Student: The target is bacterial Endonuclease III, with this sequence: MSVTTTKHDLARKLVERHGRLYSEELGIDLGKGTAAPLFLWLCASLLYSTRISVDLATAAAKRLADEGWTTVDKMARSTWEQRARALNESGYARYDESTSRMLGEVCEHLQKVYGGDLRGVREQAERDPQEQRELLKEFKGIGEVGADIFFREVQLVWDEQAPFADARALRAASRLGLASDAQGLKWLVDKKELPRLVVALVRLESEDLYSDFE

The starting minibinder is: MTNREAALALVRKMLGFDPSDPASLERQIKRALRRGRYLRRQAARAGRDPGSASAYSDEELEHLEDLLRVFS

Modelled complex:
């Protein structure tokens, strides 16, 4: 006997099973929308954007926080050697030296251009979503992939970014017959749940979990 | 020298690039203007002279605004 699944039921199931935010796994309260959570999430987005595994990137982000580098000013006072060692010891070893340099450059750029506060990116862009992306890509180590990771969850607090879904999420959504664009996904869930649906779709695509939902 | 030629020379000087297409040029002009406005607001909030905070002179900002009208 076939079970007919509505689009809303499938979206709810995706969120329930795979909708945990990566920022939540890191203990980052992105919902505050304040300087420190946004900074920590930018650093995490950089770490998740490389070819290192998600598990190792998560461990690295947690290790940087465990060192006490939980604001831009605190991380800016660390040395390249301290950051490279922390990354290496957490298992983020293939790119430890280059990532340490990039994190230092991120802190410098954030301090010099935005007074240490990523909300300045939103303000300088005058809340234009595409300009926010271009400004974010001026940070060392933040390319298209890092920007996608960043805005996927930041749409929770920067309303002008919503609805956001990157190409990986949309491939999964199209394959499941859920939607062909981010606006279509927005109609399937409450506003606060959209980032969770997008994260679930990215996980589905990355881990090839389609058989559970087809 | 035409307004477009003067504007392109200013863009090359300010941005350090020579954008080859009108859409890229428009985006870079808008970014320069937004950055100038942002820096002036931050200086004002800190009690500093907004004019001294800008990376661009008033004349340069005026030229960029004129350029944007041409591409709008």
């Amino acid at each position: 006997m076939s079970v007919t699944t509505t689009k809303h039921d499938l979206a709810r199931k995706l969120v329930e099973r795979h909708g945990r935010l990566y920022s939540e796994e890191l203990g980052i309260d992105l919902g505050k929308g304040t300087a420190a959570p946004l900074f920590l999430w930018l650093c995490a987005s950089l770490l998740y954007s490389t070819r290192i595994s998600v598990d190792l990137a998560t461990a690295a982000a947690k290790r940087l926080a465990d060192e006490g580098w939980t604001t831009v000013d605190k991380m800016a006072r660390s040395t390249w050697e301290q950051r490279a060692r922390a990354l290496n010891e957490s298992g983020y070893a293939r790119y430890d030296e280059s990532t340490s340099r990039m994190l230092g450059e991120v802190c410098e750029h954030l301090q010099k251009v935005y007074g240490g506060d990523l909300r300045g990116v939103r303000e300088q862009a005058e809340r234009d979503p595409q300009e926010q992306r271009e400004l974010l890509k001026e940070f060392k180590g933040i390319g298209e992939v890092g920007a996608d990771i960043f805005f996927r969850e930041v749409q929770l607090v920067w309303d002008e970014q919503a609805p956001f879904a990157d190409a990986r999420a949309l491939r999964a959504a199209s394959r499941l017959g859920l939607a062909s664009d981010a606006q279509g996904l927005k109609w399937l869930v409450d506003k606060k749940e959209l980032p969770r649906l997008v994260v679930a779709l990215v996980r589905l695509e990355s881990e090839d979990l389609y058989s559970d939902f087809e | 020298m035409t307004n477009r030629e003067a504007a392109l020379a200013l863009v090359r000087k300010m941005l350090g690039f020579d954008p080859s297409d009108p859409a890229s040029l428009e985006r870079q002009i808008k970014r320069a203007l937004r950055r100038g406005r942002y820096l002036r607001r931050q200086a004002a909030r800190a009690g500093r002279d907004p004019g001294s905070a800008s990376a661009y002179s008033d004349e340069e900002l005026e030229h960029l605004e004129d350029l944007l009208r041409v591409f709008s």

All structures and binding outcomes here are in silico predictions from a model, not measurements.

What happens when the binder gets E to D at position 59?

Tutor: The change is predicted to be harmless, with no real gain either. Position 59 lies in the binder's third helix, and neither acid keeps a lasting contact with the target here. D retains the negative charge on a shorter side chain, which seems to matter little. The starting design stays the best design so far.

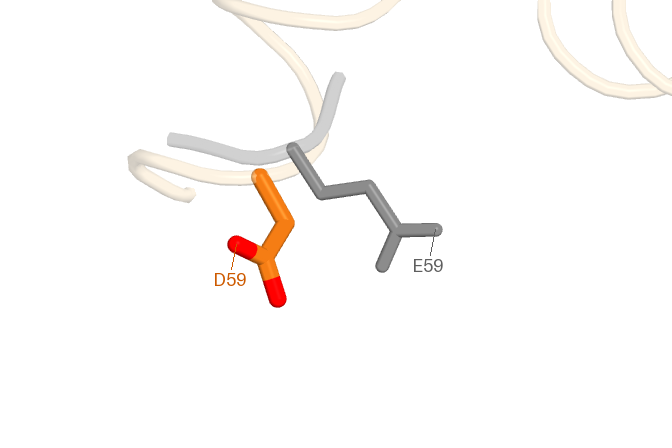
E to D at position 59, with no target residue near enough to draw; close-ups show the old side chain in gray, the new one in orange and target residues in blue. These views use one predicted model apiece and draw its polar contacts as dashes; the description keeps to bonds found in a majority of the models.

Student: What about L to E at position 33?

Tutor: This mutant ranks about level with the start and is not kept. Position 33 is in the binder's second helix, but neither L nor E engages the target. Nearby, the binder's R35 loses its salt bridge to the target's E138, a first suggestion that this charge pair is dispensable.

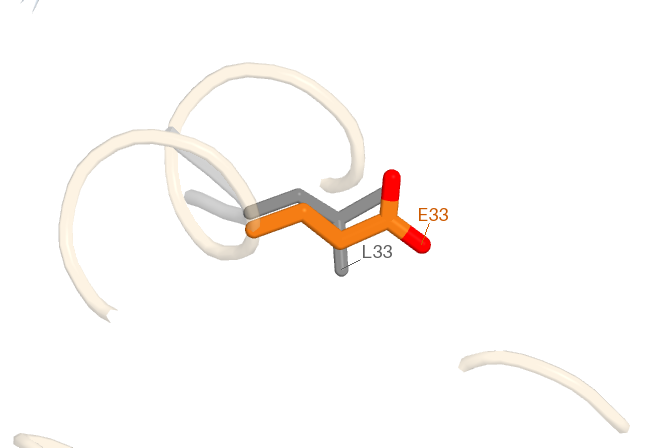
L to E at position 33, with no target residue close enough to show.

Student: And A to R at position 46?

Tutor: It comes out behind in the prediction, so A stays. This alanine, late in the second helix, has no regular contact with the target, yet with arginine there the model cannot place the binder with confidence. The contacts don't explain why.

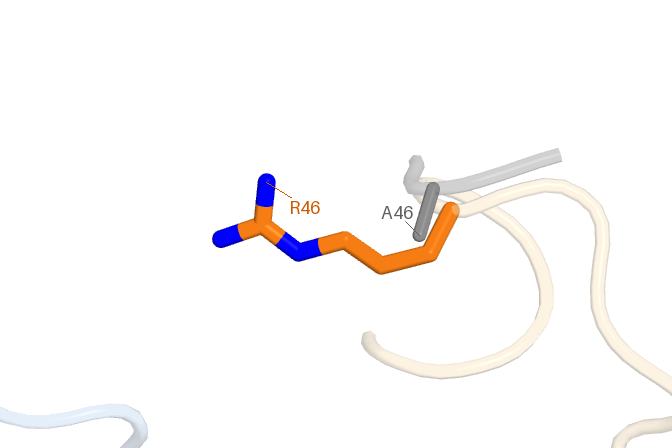
A to R at position 46, with no target residue within drawing range.

Student: The next mutant combines R to S at position 34 with R to V at position 35. How does it fare?

Tutor: The calculation disfavors the pair, and both arginines stay. In the starting binder's second helix, R34 lies against the target's A125 and E126 and forms salt bridges with E126 and E131. R35 rests on the target's Q124 and pairs with E138. The mutant has no reliable bound arrangement. Short, uncharged side chains plausibly cannot serve this acidic surface, but this mutant alone cannot divide the blame between the changes.

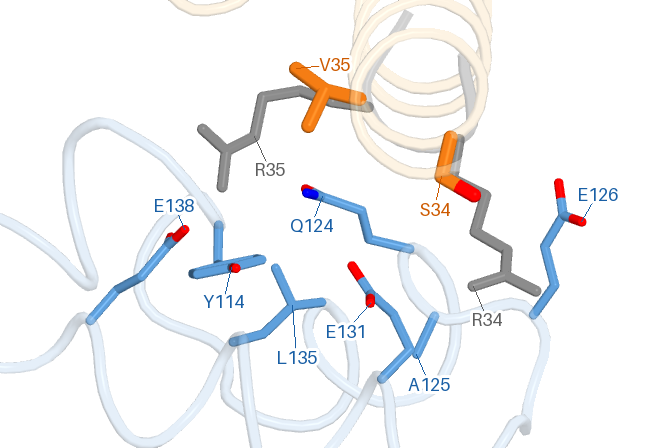
R to S at position 34 and R to V at position 35, laid onto the earlier design's pose, with target residues including Q124, A125, E126, E131 and E138.

Student: What does Y to E at position 38 do?

Tutor: It is predicted to be harmful and is dropped. The binder's Y38, also in the second helix, nestles among the target's Y114, G120, E123 and Q124. With glutamate, the model finds no convincing placement. A glycine such as G120 leaves room for a broad ring to approach the target's helix. Glutamate probably fills that space poorly, and it also brings a negative charge close to E123.

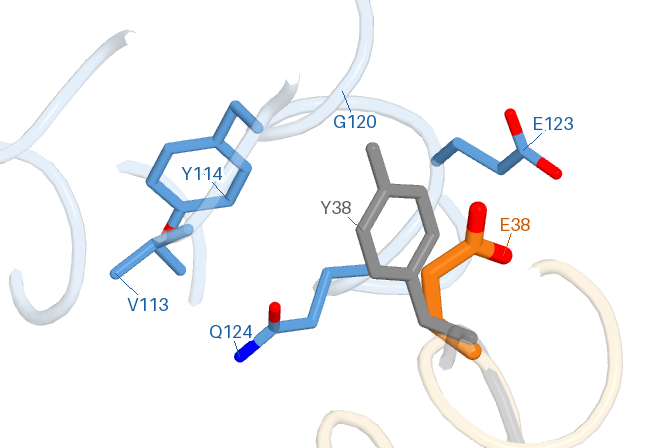
Y to E at position 38, overlaid on the earlier design's pose, with the target's V113, Y114, G120, E123 and Q124.

Student: How about L to P at position 15?

Tutor: The prediction is essentially unchanged, and the change is not adopted here. L15 sits in a binder loop without holding on to the target, while proline just grazes the target's E138. Proline restricts the backbone, which loops often accommodate better than helices, but so light a touch brings no clear benefit in this design.

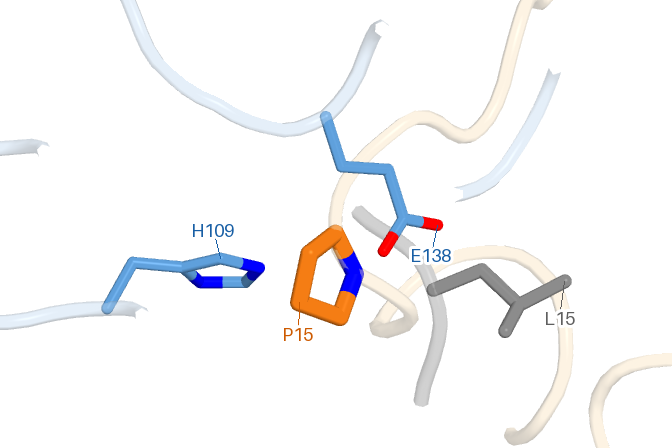
L to P at position 15, with the old binder laid onto the new pose and the target's H109 and E138 drawn.

Student: What if R to H at position 37 comes together with Y to L at position 38?

Tutor: That mutant ranks worse, and neither change is carried forward. The binder's R37 normally reaches from the second helix to form a salt bridge with E126, in a target loop. Histidine is shorter and mostly uncharged at neutral pH, while leucine takes away the ring at 38. The binder's placement becomes uncertain, and either change could be responsible.

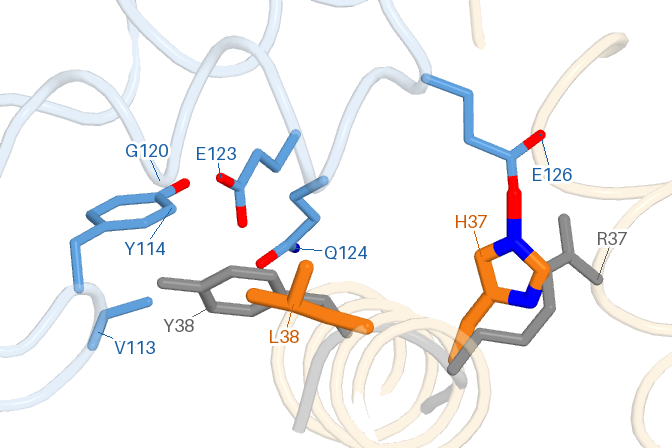
R to H at position 37 and Y to L at position 38, with target residues including Y114, G120, E123, Q124 and E126.

Student: And R to H at position 34, by itself?

Tutor: The calculation disfavors it, so R34 remains. No trustworthy complex emerges with histidine. Arginine can lay its long stem along the target's A125 and E126 while its charged tip pairs with E126 and E131. Histidine likely lacks both the reach and the dependable charge for that job.

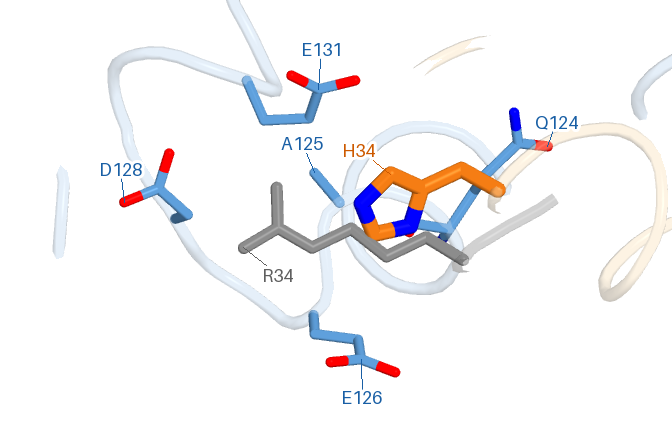
R to H at position 34, with the target's Q124, A125, E126, D128 and E131.

Student: What does Y to L at position 38 do alone?

Tutor: It falls behind the start in the prediction and is set aside. Again the model cannot settle on how the binder sits, so this change is damaging even with R37 intact. Leucine is hydrophobic and uncharged, so repulsion cannot be the whole story at 38. Since both E and L do worse, I infer that the patch around the target's Y114 and G120 suits tyrosine's large, flat side chain.

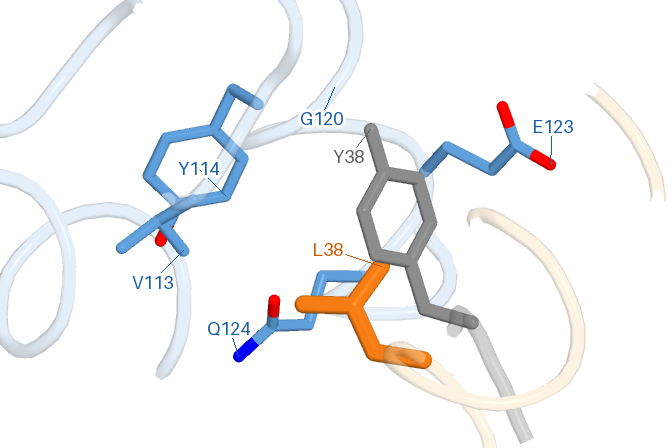
Y to L at position 38, laid onto the earlier design's pose, with the target's V113, Y114, G120, E123 and Q124.

Student: Next is R to Q at position 35.

Tutor: That is predicted to be harmless, though it offers no advantage, and R stays. Glutamine still leans on the target's Q124 but gives up the salt bridge to E138. A fairly long polar side chain appears sufficient here, even without charge. It also suggests that losing R34 was the larger problem in the earlier pair, although valine at 35 has no test of its own.

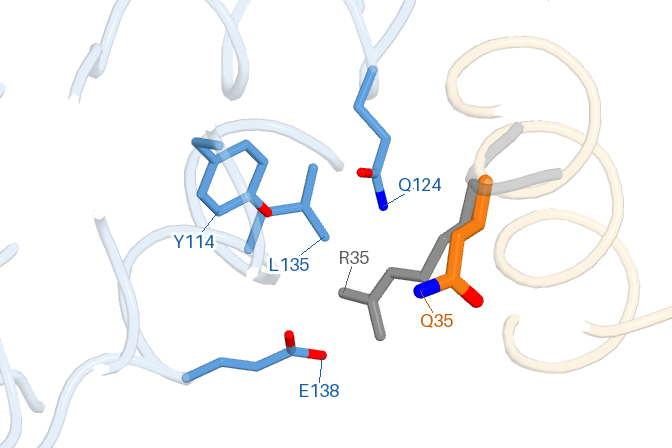
R to Q at position 35, with the target's Y114, Q124, L135 and E138.

Student: What about L to F at position 39?

Tutor: This one ranks worse, so leucine is retained. The binder's L39, in the second helix, only brushes the target's V113, and with phenylalanine the bound arrangement is in doubt. The larger, stiffer ring may crowd the interface or the binder's own fold, but such a faint contact cannot settle the cause.

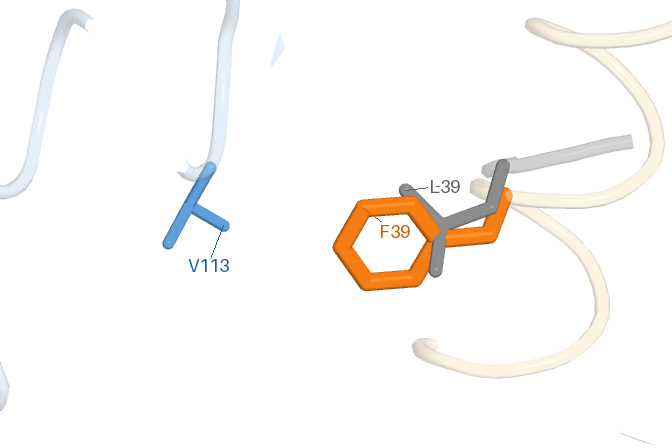
L to F at position 39, with the target's V113.

Student: And R to Y at position 34?

Tutor: It is predicted to be harmful, and the start remains the best design so far. The model offers no dependable placement. Tyrosine has bulk and can form hydrogen bonds, but it cannot make arginine's salt bridges to the target's E126 and E131. Every replacement tried at 34 gives up a firm positive charge and does worse, which points to that charge as important.

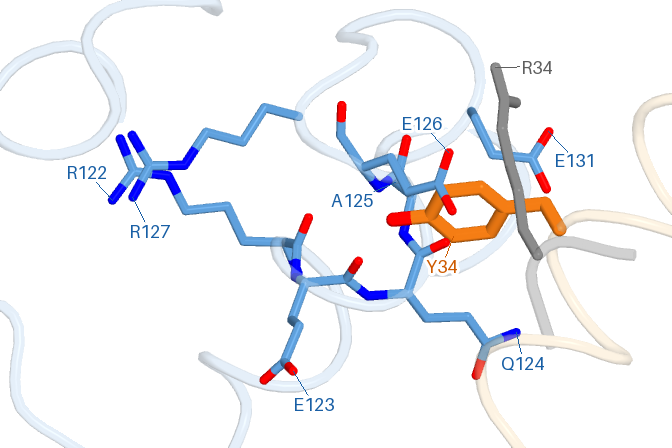
R to Y at position 34, overlaid on the earlier design's pose, with target residues including Q124, A125, E126, R127 and E131.

Student: How does the binder respond to R to A at position 40 plus S to D at position 52?

Tutor: The pair comes out ahead in the prediction, and this mutant becomes the best design so far. Position 40 is in the second helix and 52 is in a loop, and neither engages the target before or after. Elsewhere, the binder's R35 trades its salt bridge with the target's E138 for a hydrogen bond to the backbone of V113. The effect may be indirect, through how the binder folds or sits, and neither change can be credited alone.

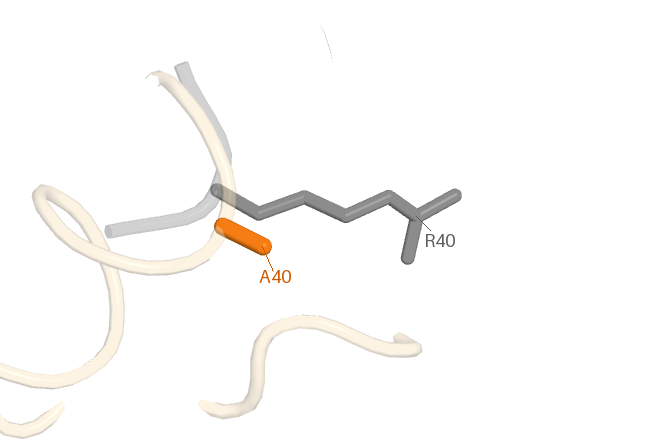
R to A at position 40, with no target residue near enough to appear.

Student: On that new design, what does Q to R at position 42 do?

Tutor: The calculation favors it, so R42 joins A40 and D52 in the best design so far. In the binder's second helix, Q42 only skims the target's E123. Arginine instead makes light contact with V113, Y114 and G115, where a target helix ends, while the binder's R31 stops resting against E131. Arginine's reach and hydrogen bond donors could suit the backbone carbonyls exposed at a helix end, though these contacts are too faint to be sure.

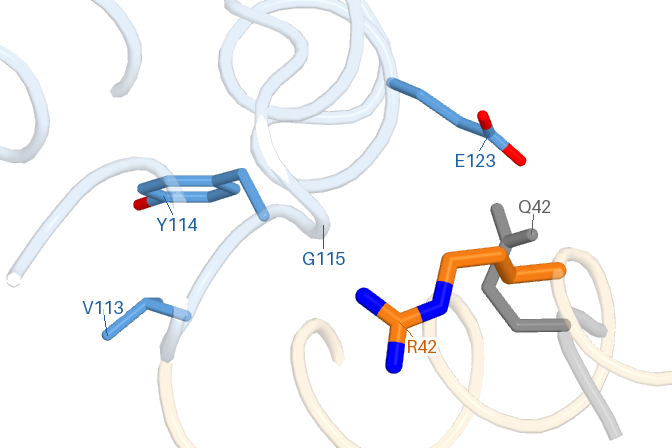
Q to R at position 42, with the target's V113, Y114, G115 and E123.

Student: And then R to L at position 42?

Tutor: Leucine ranks worse than arginine, which is kept. It loses touch with the target's V113, Y114 and G115, and the return of the binder's R31 against E131 does not compensate. Arginine now leads both glutamine and leucine, consistent with a position that rewards length and a positive tip.

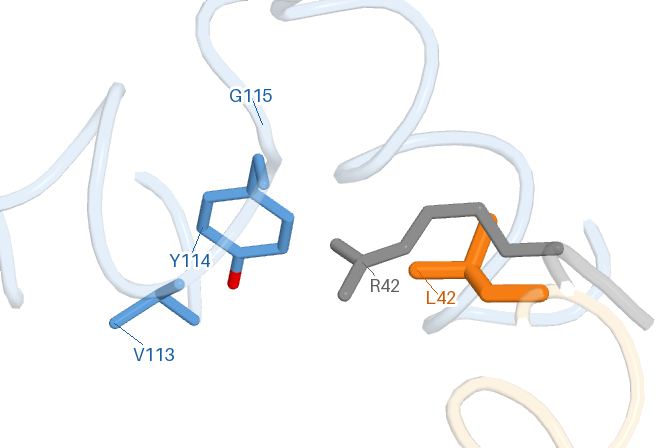
R to L at position 42, with the target's V113, Y114 and G115.

Student: What happens with L to P at position 15, now alongside A40, R42 and D52?

Tutor: It comes out far ahead in the prediction and is kept. Where the loop's leucine has no lasting contact, proline now sits firmly against the target's E138. The binder's R31 settles against E131 again but loses a salt bridge it had formed with E138, and R34 loses its bridge to E126. Proline may hold the loop in a shape that fits this version of the interface. The same change made little difference in the starting design, so its value appears to depend on the changes adopted since.

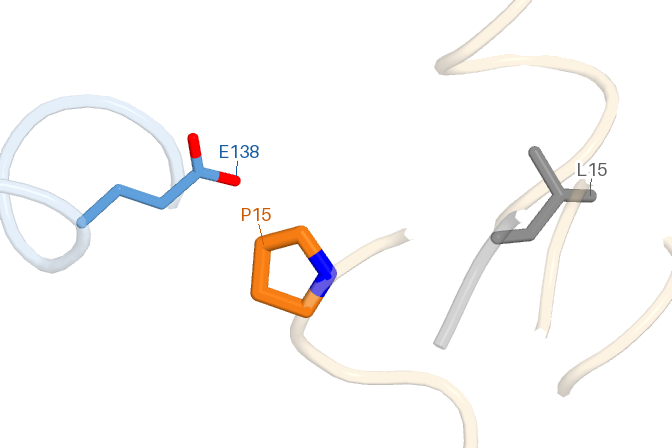
L to P at position 15, with the old binder laid onto the new pose and the target's E138 drawn.

Student: Which design is best overall?

Tutor: This last one, carrying P15, A40, R42 and D52. It ranks far better than the start in predicted binding, and its interface is modelled with confidence. Its sequence is: MTNREAALALVRKMPGFDPSDPASLERQIKRALRRGRYLARRAARAGRDPGDASAYSDEELEHLEDLLRVFS

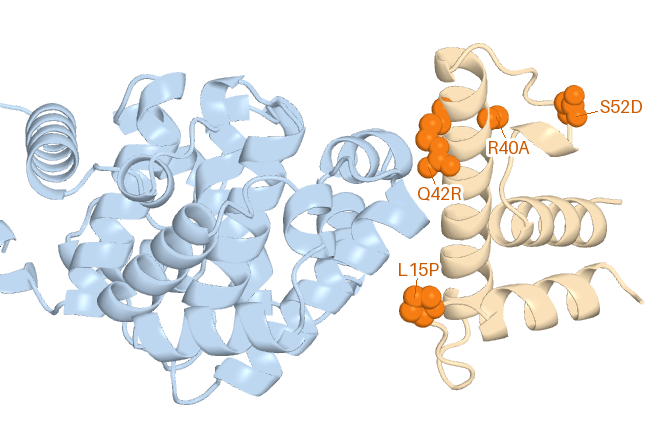
The whole final complex, with the target in pale blue, the binder in pale orange and side chains that differ from the start as orange spheres.

Student: So what does this target want from a binder?

Tutor: The predictions favor a helix that presents an aromatic ring surrounded by long, positive side chains. The binder's Y38 fits against the target's Y114, G120, E123 and Q124, and R34 lies along A125 and E126 while pairing with E131. Other arginines meet the same acidic surface: R31 pairs with E131, R37 with E126, R41 with E123 and E126, and R45 with E123. None of those is tested alone, so their individual worth is less certain.

In the final model, the binder's R35 and R42 both hydrogen bond to the target's V113 backbone, and R35 also bonds to Q124. Arginine is favored at 42, whereas glutamine serves about as well at 35 in the starting design. At the edges, the binder's E59 now pairs with the target's K112, and P15 rests on E138, a proline favored only in the company of A40, R42 and D52.

The calculations argue against giving up the charge at 34, trading the ring at 38 for leucine or an acid, or placing phenylalanine at 39, leucine at 42 or arginine at 46.